Researcher: This site on a Salmonella enterica lyase mixes greasy and charged side chains across several helices. How can a 68-residue minibinder cover the former while accommodating the latter?

The target: MKVIEKYKQKKERREIFLYEKYKNYTIEQLTPILYDNDPLKRNAAIFCLQILSGDDVFNLSMNLCHSRDNYKKKIGVTILSQMTHVI

The starting binder: QLNRMSSIGSVDKEGMAKFLTSLIENGSLKKVAREIVSASKALAKDPDVPEEEKKKFSELVEEFEPRA

A model of the two together, with the target as the first chain:
Amino acid sequence: MKVIEKYKQKKERREIFLYEKYKNYTIEQLTPILYDNDPLKRNAAIFCLQILSGDDVFNLSMNLCHSRDNYKKKIGVTILSQMTHVI
Amino acid sequence: QLNRMSSIGSVDKEGMAKFLTSLIENGSLKKVAREIVSASKALAKDPDVPEEEKKKFSELVEEFEPRA
């Protein structure tokens, strides 16, 4: 029985579902998800924020870069650097 | 995993590129580079940050420092 392969397929389907769900969210809906206990939700929110882009996402990311919390600082750097890599 | 996800949906690269262009035109890229460098340096030297991640942040410093 391929238990590991079934687990990976479930995870991938959930990742796709979360991205499809979150891609229509506003920044106000996405921001609290950055701190969810579920890493799949956190990753989907980070990705959707860099896609959403714009002044509000830029300002959020700049503020996160100034945080003393390493996780928030990582999010800020991730979003800012990805926004500059789009080209 | 994110590489696979990026291929399944339409990413509005034109919208993202327009915003990046506006940052270039208003002179904000230097400020962005400074923020990336400052935050990445702090992460790269923090003992609580995994070594693999420290490498990624050191690479970001190398990439953006010339623009800062």
């Amino acid at each position: 029985m391929k238990v590991i392969e079934k687990y990976k397929q479930k995870k991938e389907r959930r990742e796709i579902f979360l991205y499809e769900k979150y891609k229509n969210y506003t920044i106000e809906q996405l921001t609290p998800i950055l701190y969810d206990n579920d890493p799949l939700k956190r990753n989907a929110a980070i990705f959707c924020l860099q896609i959403l882009s714009g002044d509000d996402v830029f300002n959020l990311s700049m503020n996160l870069c100034h945080s003393r919390d390493n996780y928030k600082k990582k999010i800020g750097v991730t979003i800012l650097s990805q926004m500059t890599h789009v080209i | 995993q994110l590489n696979r996800m990026s291929s399944i949906g339409s990413v509005d690269k034109e919208g993202m590129a327009k915003f990046l262009t506006s940052l270039i035109e208003n002179g904000s890229l230097k400020k962005v580079a400074r923020e990336i460098v400052s935050a990445s340096k702090a992460l790269a030297k923090d003992p609580d940050v995994p070594e693999e991640e420290k490498k990624k942040f050191s690479e970001l410093v190398e990439e953006f420092e010339p623009r800062a």

Modeller: Every structure and binding effect here is predicted rather than measured. Each round edits the working design, the best binder so far.

Researcher: Would you expect leucine 2 to methionine with valine 11 to asparagine to help the binder engage?

Modeller: No, they should hinder engagement. Position 2 makes no lasting contact either way. Loop residue Val11 rests against target Ile51, and polar asparagine lets go, a plausible cost even though binder Asp12 moves in.

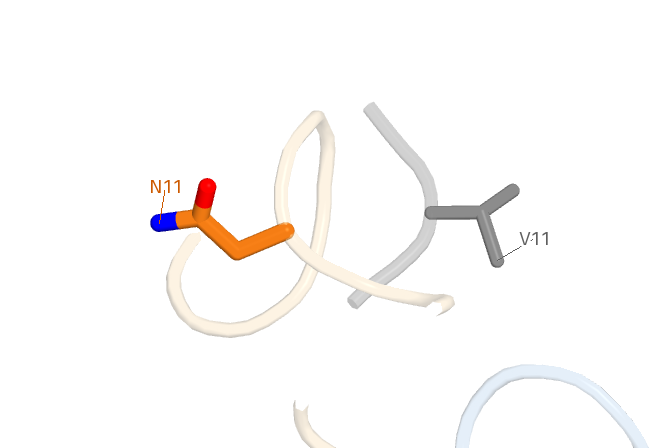
Valine 11 to asparagine, overlaid, with old side chains gray, new ones orange and target residues blue when close enough to draw. Throughout, dashed lines are the polar contacts of just the one model drawn; some don't hold up in repeat predictions, and the text doesn't count them.

Researcher: Briefly: methionine 16 to arginine plus glutamate 35 to arginine, and binding?

Modeller: Predicted to impair it severely. In helix 2, Met16 covers target Ile51 and Val86; in helix 3, Glu35 lies against target Met62 and hydrogen-bonds to His66. The variant has no reliable placement, so either new positive charge could be responsible.

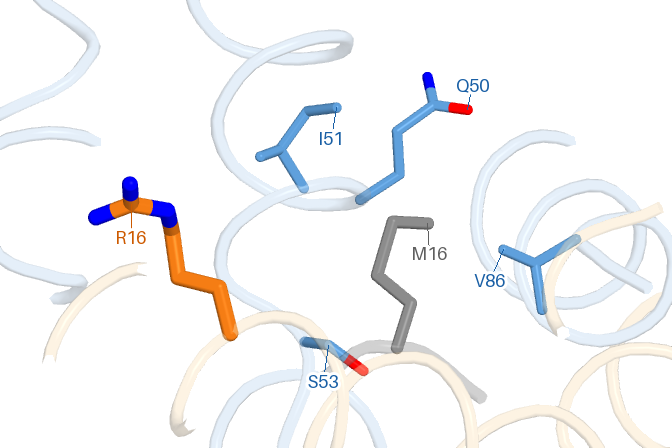
Methionine 16 to arginine, overlaid on the earlier pose, near target Gln50, Ile51, Ser53 and Val86.

Researcher: Is binding diminished with leucine 23 to valine and aspartate 48 to glutamate?

Modeller: Yes, greatly, in the prediction. Leu23 in helix 2 reaches target Phe58, while the shorter valine does not. Loop position 48 only grazes target Asn70 either way, so I suspect the lost hydrophobic contact.

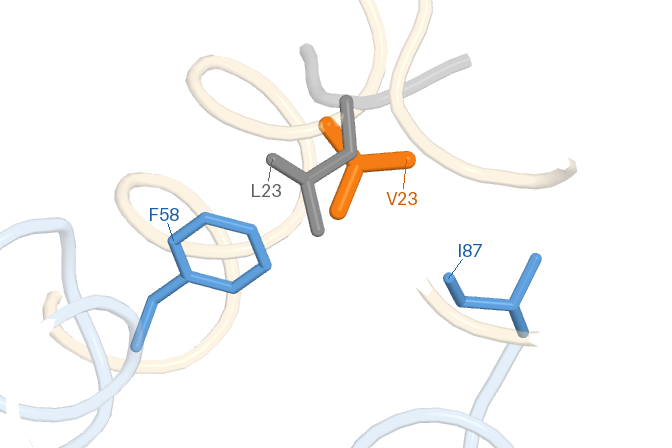
Leucine 23 to valine, near target Phe58 and Ile87.

Researcher: Predict the effect of valine 11 to methionine with methionine 16 to alanine on complex formation.

Modeller: It is predicted to be disfavoured. Ala16 keeps target Val86, but both positions lose target Ile51. Methionine at 11 is hydrophobic too, so greasiness alone seems insufficient to hold that contact.

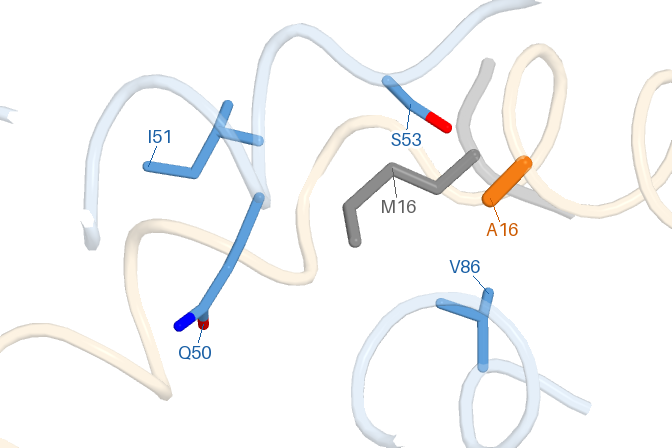
Methionine 16 to alanine, near target Gln50, Ile51, Ser53 and Val86.

Researcher: Would you expect valine 32 to alanine with leucine 60 to valine to help?

Modeller: Yes, they should help, and both enter the working design. Ala32 in helix 3 keeps target Phe58 and adds Leu80, while position 60 in helix 4 stays marginal. Binder Ser28 and Leu29 gain contacts, though target Val86 is released. Smaller side chains may let the helices settle closer, but neither edit is isolated.

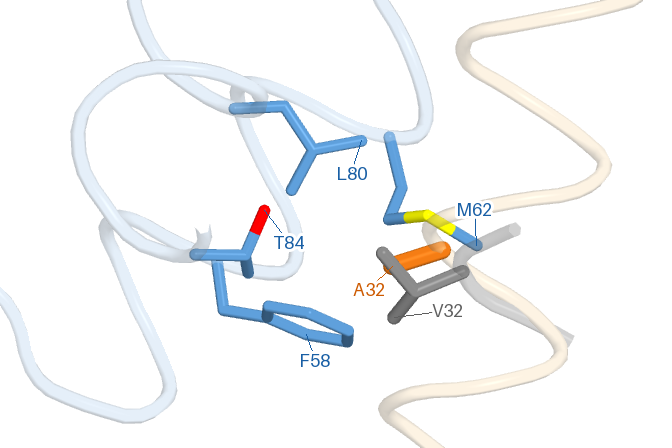
Valine 32 to alanine, near target Phe58, Met62, Leu80 and Thr84.

Researcher: Briefly: leucine 43 to serine and binding?

Modeller: Predicted to impair it. Leu43 in helix 3 nestles against target Asn70, Lys73 and Lys74. Serine offers a hydrogen bond to Asn70 but abandons the lysines. Their long carbon stems probably suit a hydrophobic partner, despite the charged tips.

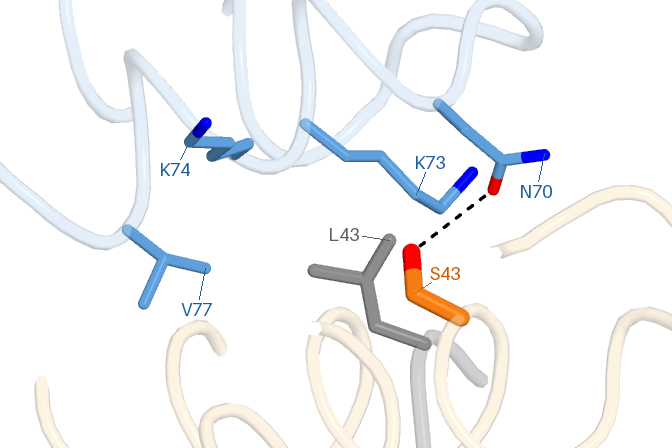
Leucine 43 to serine, near target Asn70, Lys73, Lys74 and Val77.

Researcher: Is binding diminished in the phenylalanine 64 to tryptophan variant?

Modeller: No, it is predicted to be enhanced, and Trp64 joins the working design. Phenylalanine in helix 4 leans on target Ser81. Tryptophan keeps that contact, extends to Thr84 and hydrogen-bonds to the Ser81 backbone. A broad ring carrying an NH donor seems to suit this partly polar patch.

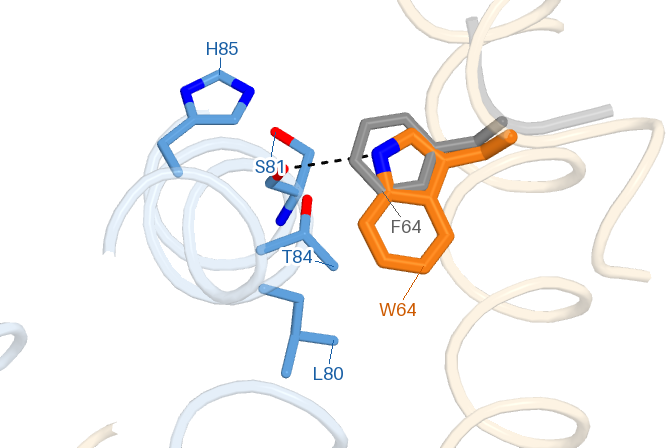
Phenylalanine 64 to tryptophan, near target Leu80, Ser81, Thr84 and His85.

Researcher: Predict the effect of leucine 29 to tyrosine on complex formation.

Modeller: It is predicted to be disfavoured. Leu29 in helix 3 just brushes target Met83, whereas tyrosine lies against Thr84. Other contacts come and go, with binder Met16 losing target Val86, and the exchange doesn't clearly explain the decline.

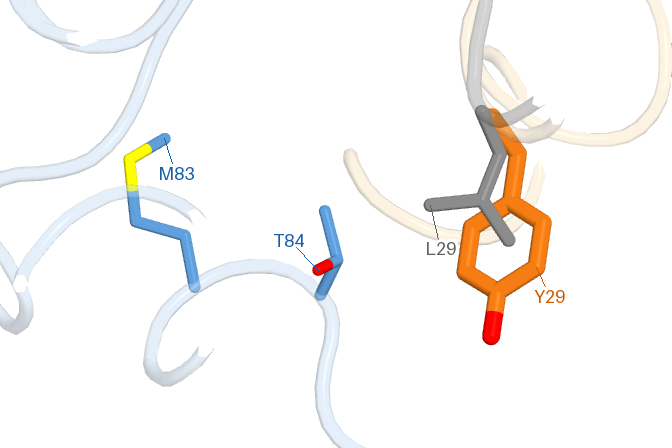
Leucine 29 to tyrosine, near target Met83 and Thr84.

Researcher: Would you expect alanine 17 to phenylalanine with phenylalanine 57 to tryptophan to help?

Modeller: No, they should hinder engagement. Phe17 in helix 2 finds no steady partner, and Trp57 in helix 4 covers the same target Lys74 and Val77 as before. Binder Trp64 loses its hydrogen bond, perhaps because the added bulk shifts the helices.

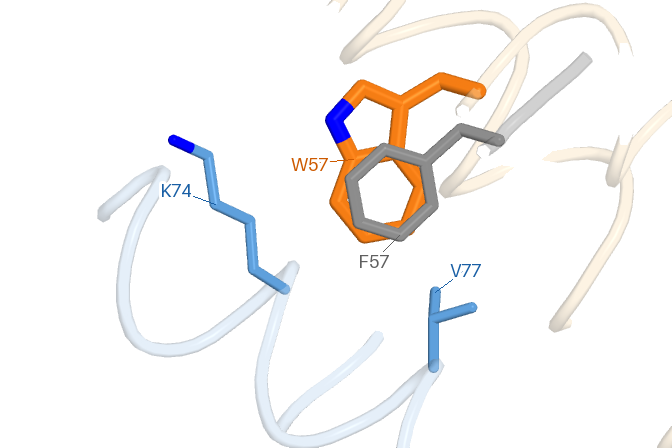
Phenylalanine 57 to tryptophan, near target Lys74 and Val77.

Researcher: Briefly: glutamate 53 to aspartate plus tryptophan 64 to threonine, and binding?

Modeller: Predicted to impair it severely. The binder adopts a different pose. Asp53 in helix 4 preserves the salt bridge to target Lys74, but little Thr64 gives up target Ser81 and Thr84, making the missing ring the likelier cause.

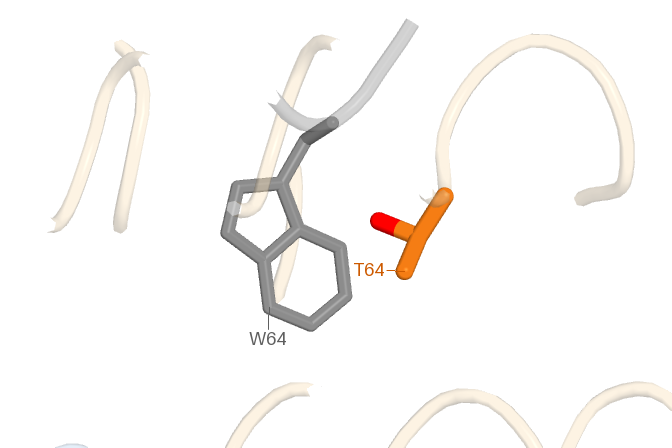
Tryptophan 64 to threonine, with the old binder overlaid on the new pose.

Researcher: Is binding diminished with methionine 5 to isoleucine and isoleucine 8 to valine?

Modeller: No, it is predicted to be about the same, so the working design stands. Position 5 in helix 1 trades target Phe47 for Ile51; loop position 8 drops Phe47 but keeps Tyr19. This end appears tolerant of hydrophobic swaps.

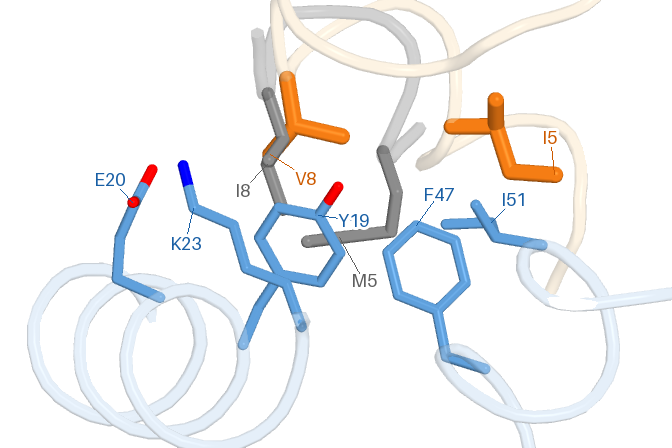
Methionine 5 to isoleucine and isoleucine 8 to valine, near target Tyr19, Phe47 and Ile51.

Researcher: Predict the effect of valine 60 to isoleucine on complex formation.

Modeller: It is predicted to be essentially unaffected, and valine stays. Isoleucine's extra carbon firms up a glancing contact with target Val77, to no evident benefit.

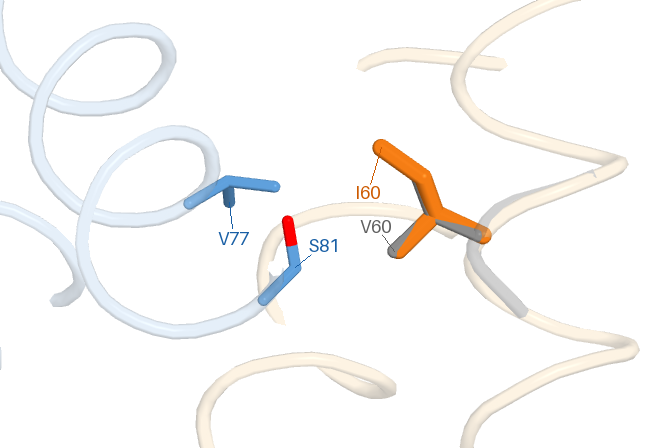
Valine 60 to isoleucine, near target Val77 and Ser81.

Researcher: Would you expect alanine 39 to glutamate to help?

Modeller: No, it should hinder engagement severely. Ala39 in helix 3 sits against target Cys65 and Lys73. Glutamate might seem a partner for that lysine, yet no dependable pose emerges. There is probably too little room for a long, charged side chain.

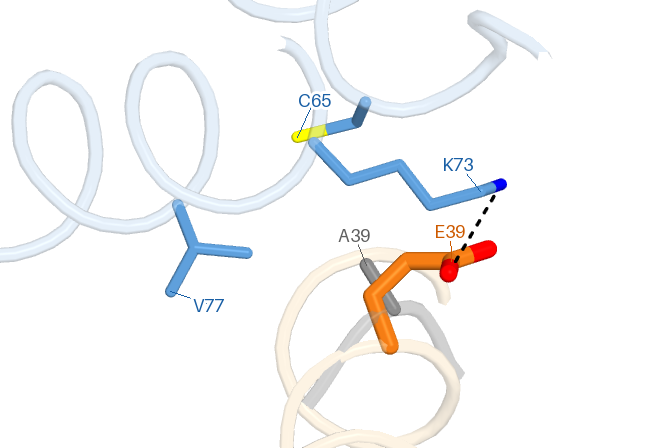
Alanine 39 to glutamate, near target Cys65, Lys73 and Val77.

Researcher: Briefly: alanine 39 to proline and binding?

Modeller: Predicted to impair it severely, again leaving the placement uncertain. Proline is compact but lacks the backbone NH that a helix needs. The position probably requires both smallness and a regular helix.

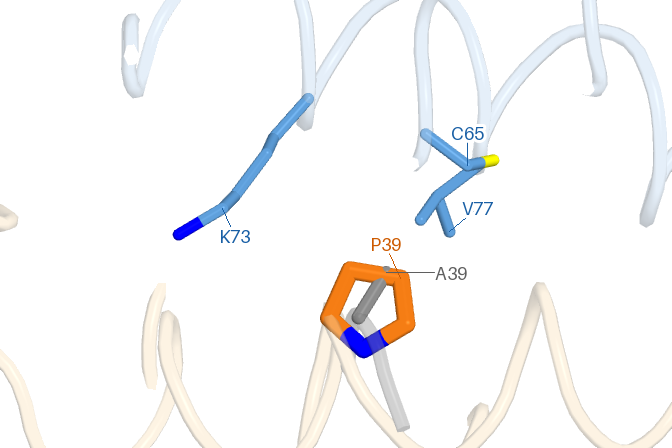
Alanine 39 to proline, near target Cys65, Lys73 and Val77.

Researcher: Is binding diminished with phenylalanine 19 to proline and tryptophan 64 to phenylalanine?

Modeller: Yes, greatly, in the prediction. Phe19 spans target Gly54, Asp55 and Phe58; proline loses them all and may distort helix 2. Phe64 forfeits the hydrogen bond and target Thr84. That reversal undoes an earlier gain, and the proline probably deepens the loss.

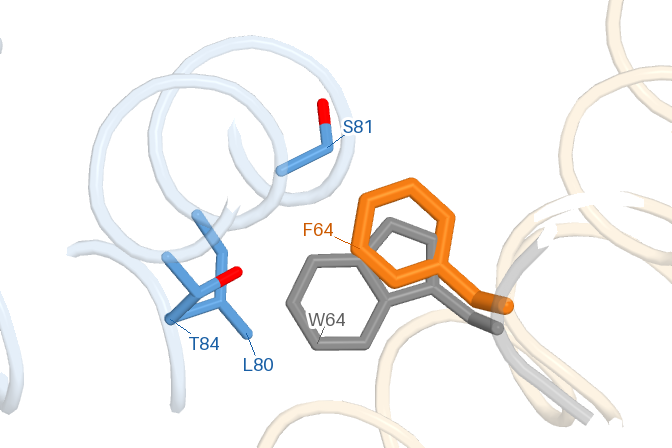
Tryptophan 64 to phenylalanine, near target Leu80, Ser81 and Thr84.

Researcher: Predict the effect of aspartate 46 to valine on complex formation.

Modeller: It is predicted to be little affected, and aspartate stays. Valine cannot make this loop's hydrogen bond to target Asn70. That bond may be worth little because water competes for it.

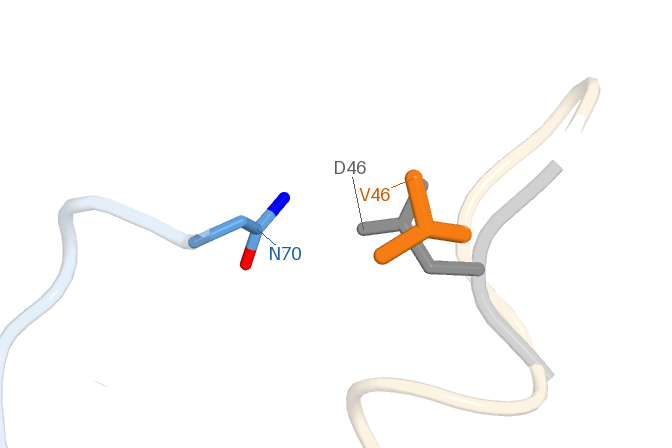
Aspartate 46 to valine, near target Asn70.

Researcher: Would you expect tryptophan 64 to tyrosine to help?

Modeller: No, it should hinder engagement. Tyrosine keeps the contact and backbone hydrogen bond with target Ser81, but replaces packing on Thr84 with another hydrogen bond. With phenylalanine also behind, tryptophan's broader surface probably matters, beyond its donor.

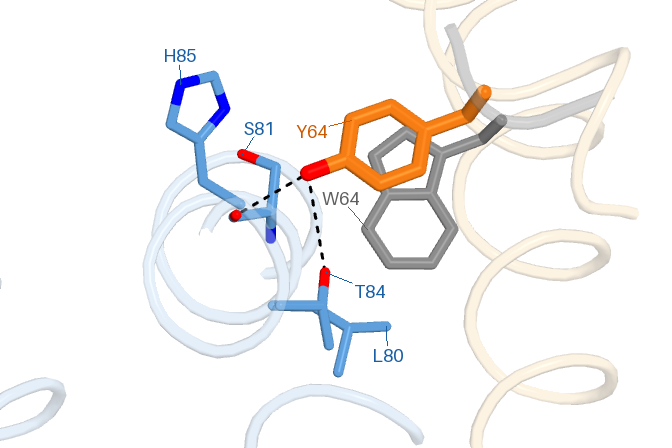
Tryptophan 64 to tyrosine, near target Leu80, Ser81, Thr84 and His85.

Researcher: Which design comes out best?

Modeller: The one carrying valine 32 to alanine, leucine 60 to valine and phenylalanine 64 to tryptophan. It is predicted to bind far better than the start, with a confidently modelled interface.

Its sequence: QLNRMSSIGSVDKEGMAKFLTSLIENGSLKKAAREIVSASKALAKDPDVPEEEKKKFSEVVEEWEPRA

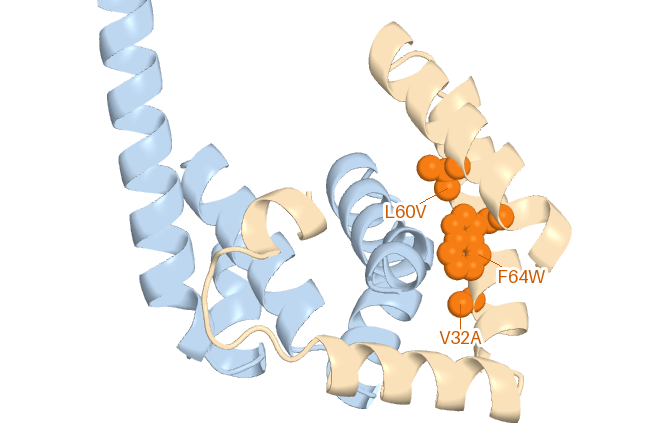
The whole final complex, target pale blue and binder pale orange, with changed side chains as orange spheres.

Researcher: What does this target want from a binder?

Modeller: The predictions favour well-fitted hydrophobic cover. Single edits support tryptophan at binder position 64 against target Ser81 and Thr84, leucine at 43 along the target's lysines, and alanine at 39 beside its Cys65. Paired edits suggest, less firmly, Val11 and Met16 over target Ile51, Phe19 and Leu23 on target Phe58, and small residues at 32 and 60. Binder Glu53 pairs with target Lys74, though that bridge's worth is untested. Positions 5, 8 and 46 look more forgiving.

The predictions argue against helix prolines, charge in tight spots, tyrosine at 29, and trading hydrophobic packing for a hydrogen bond.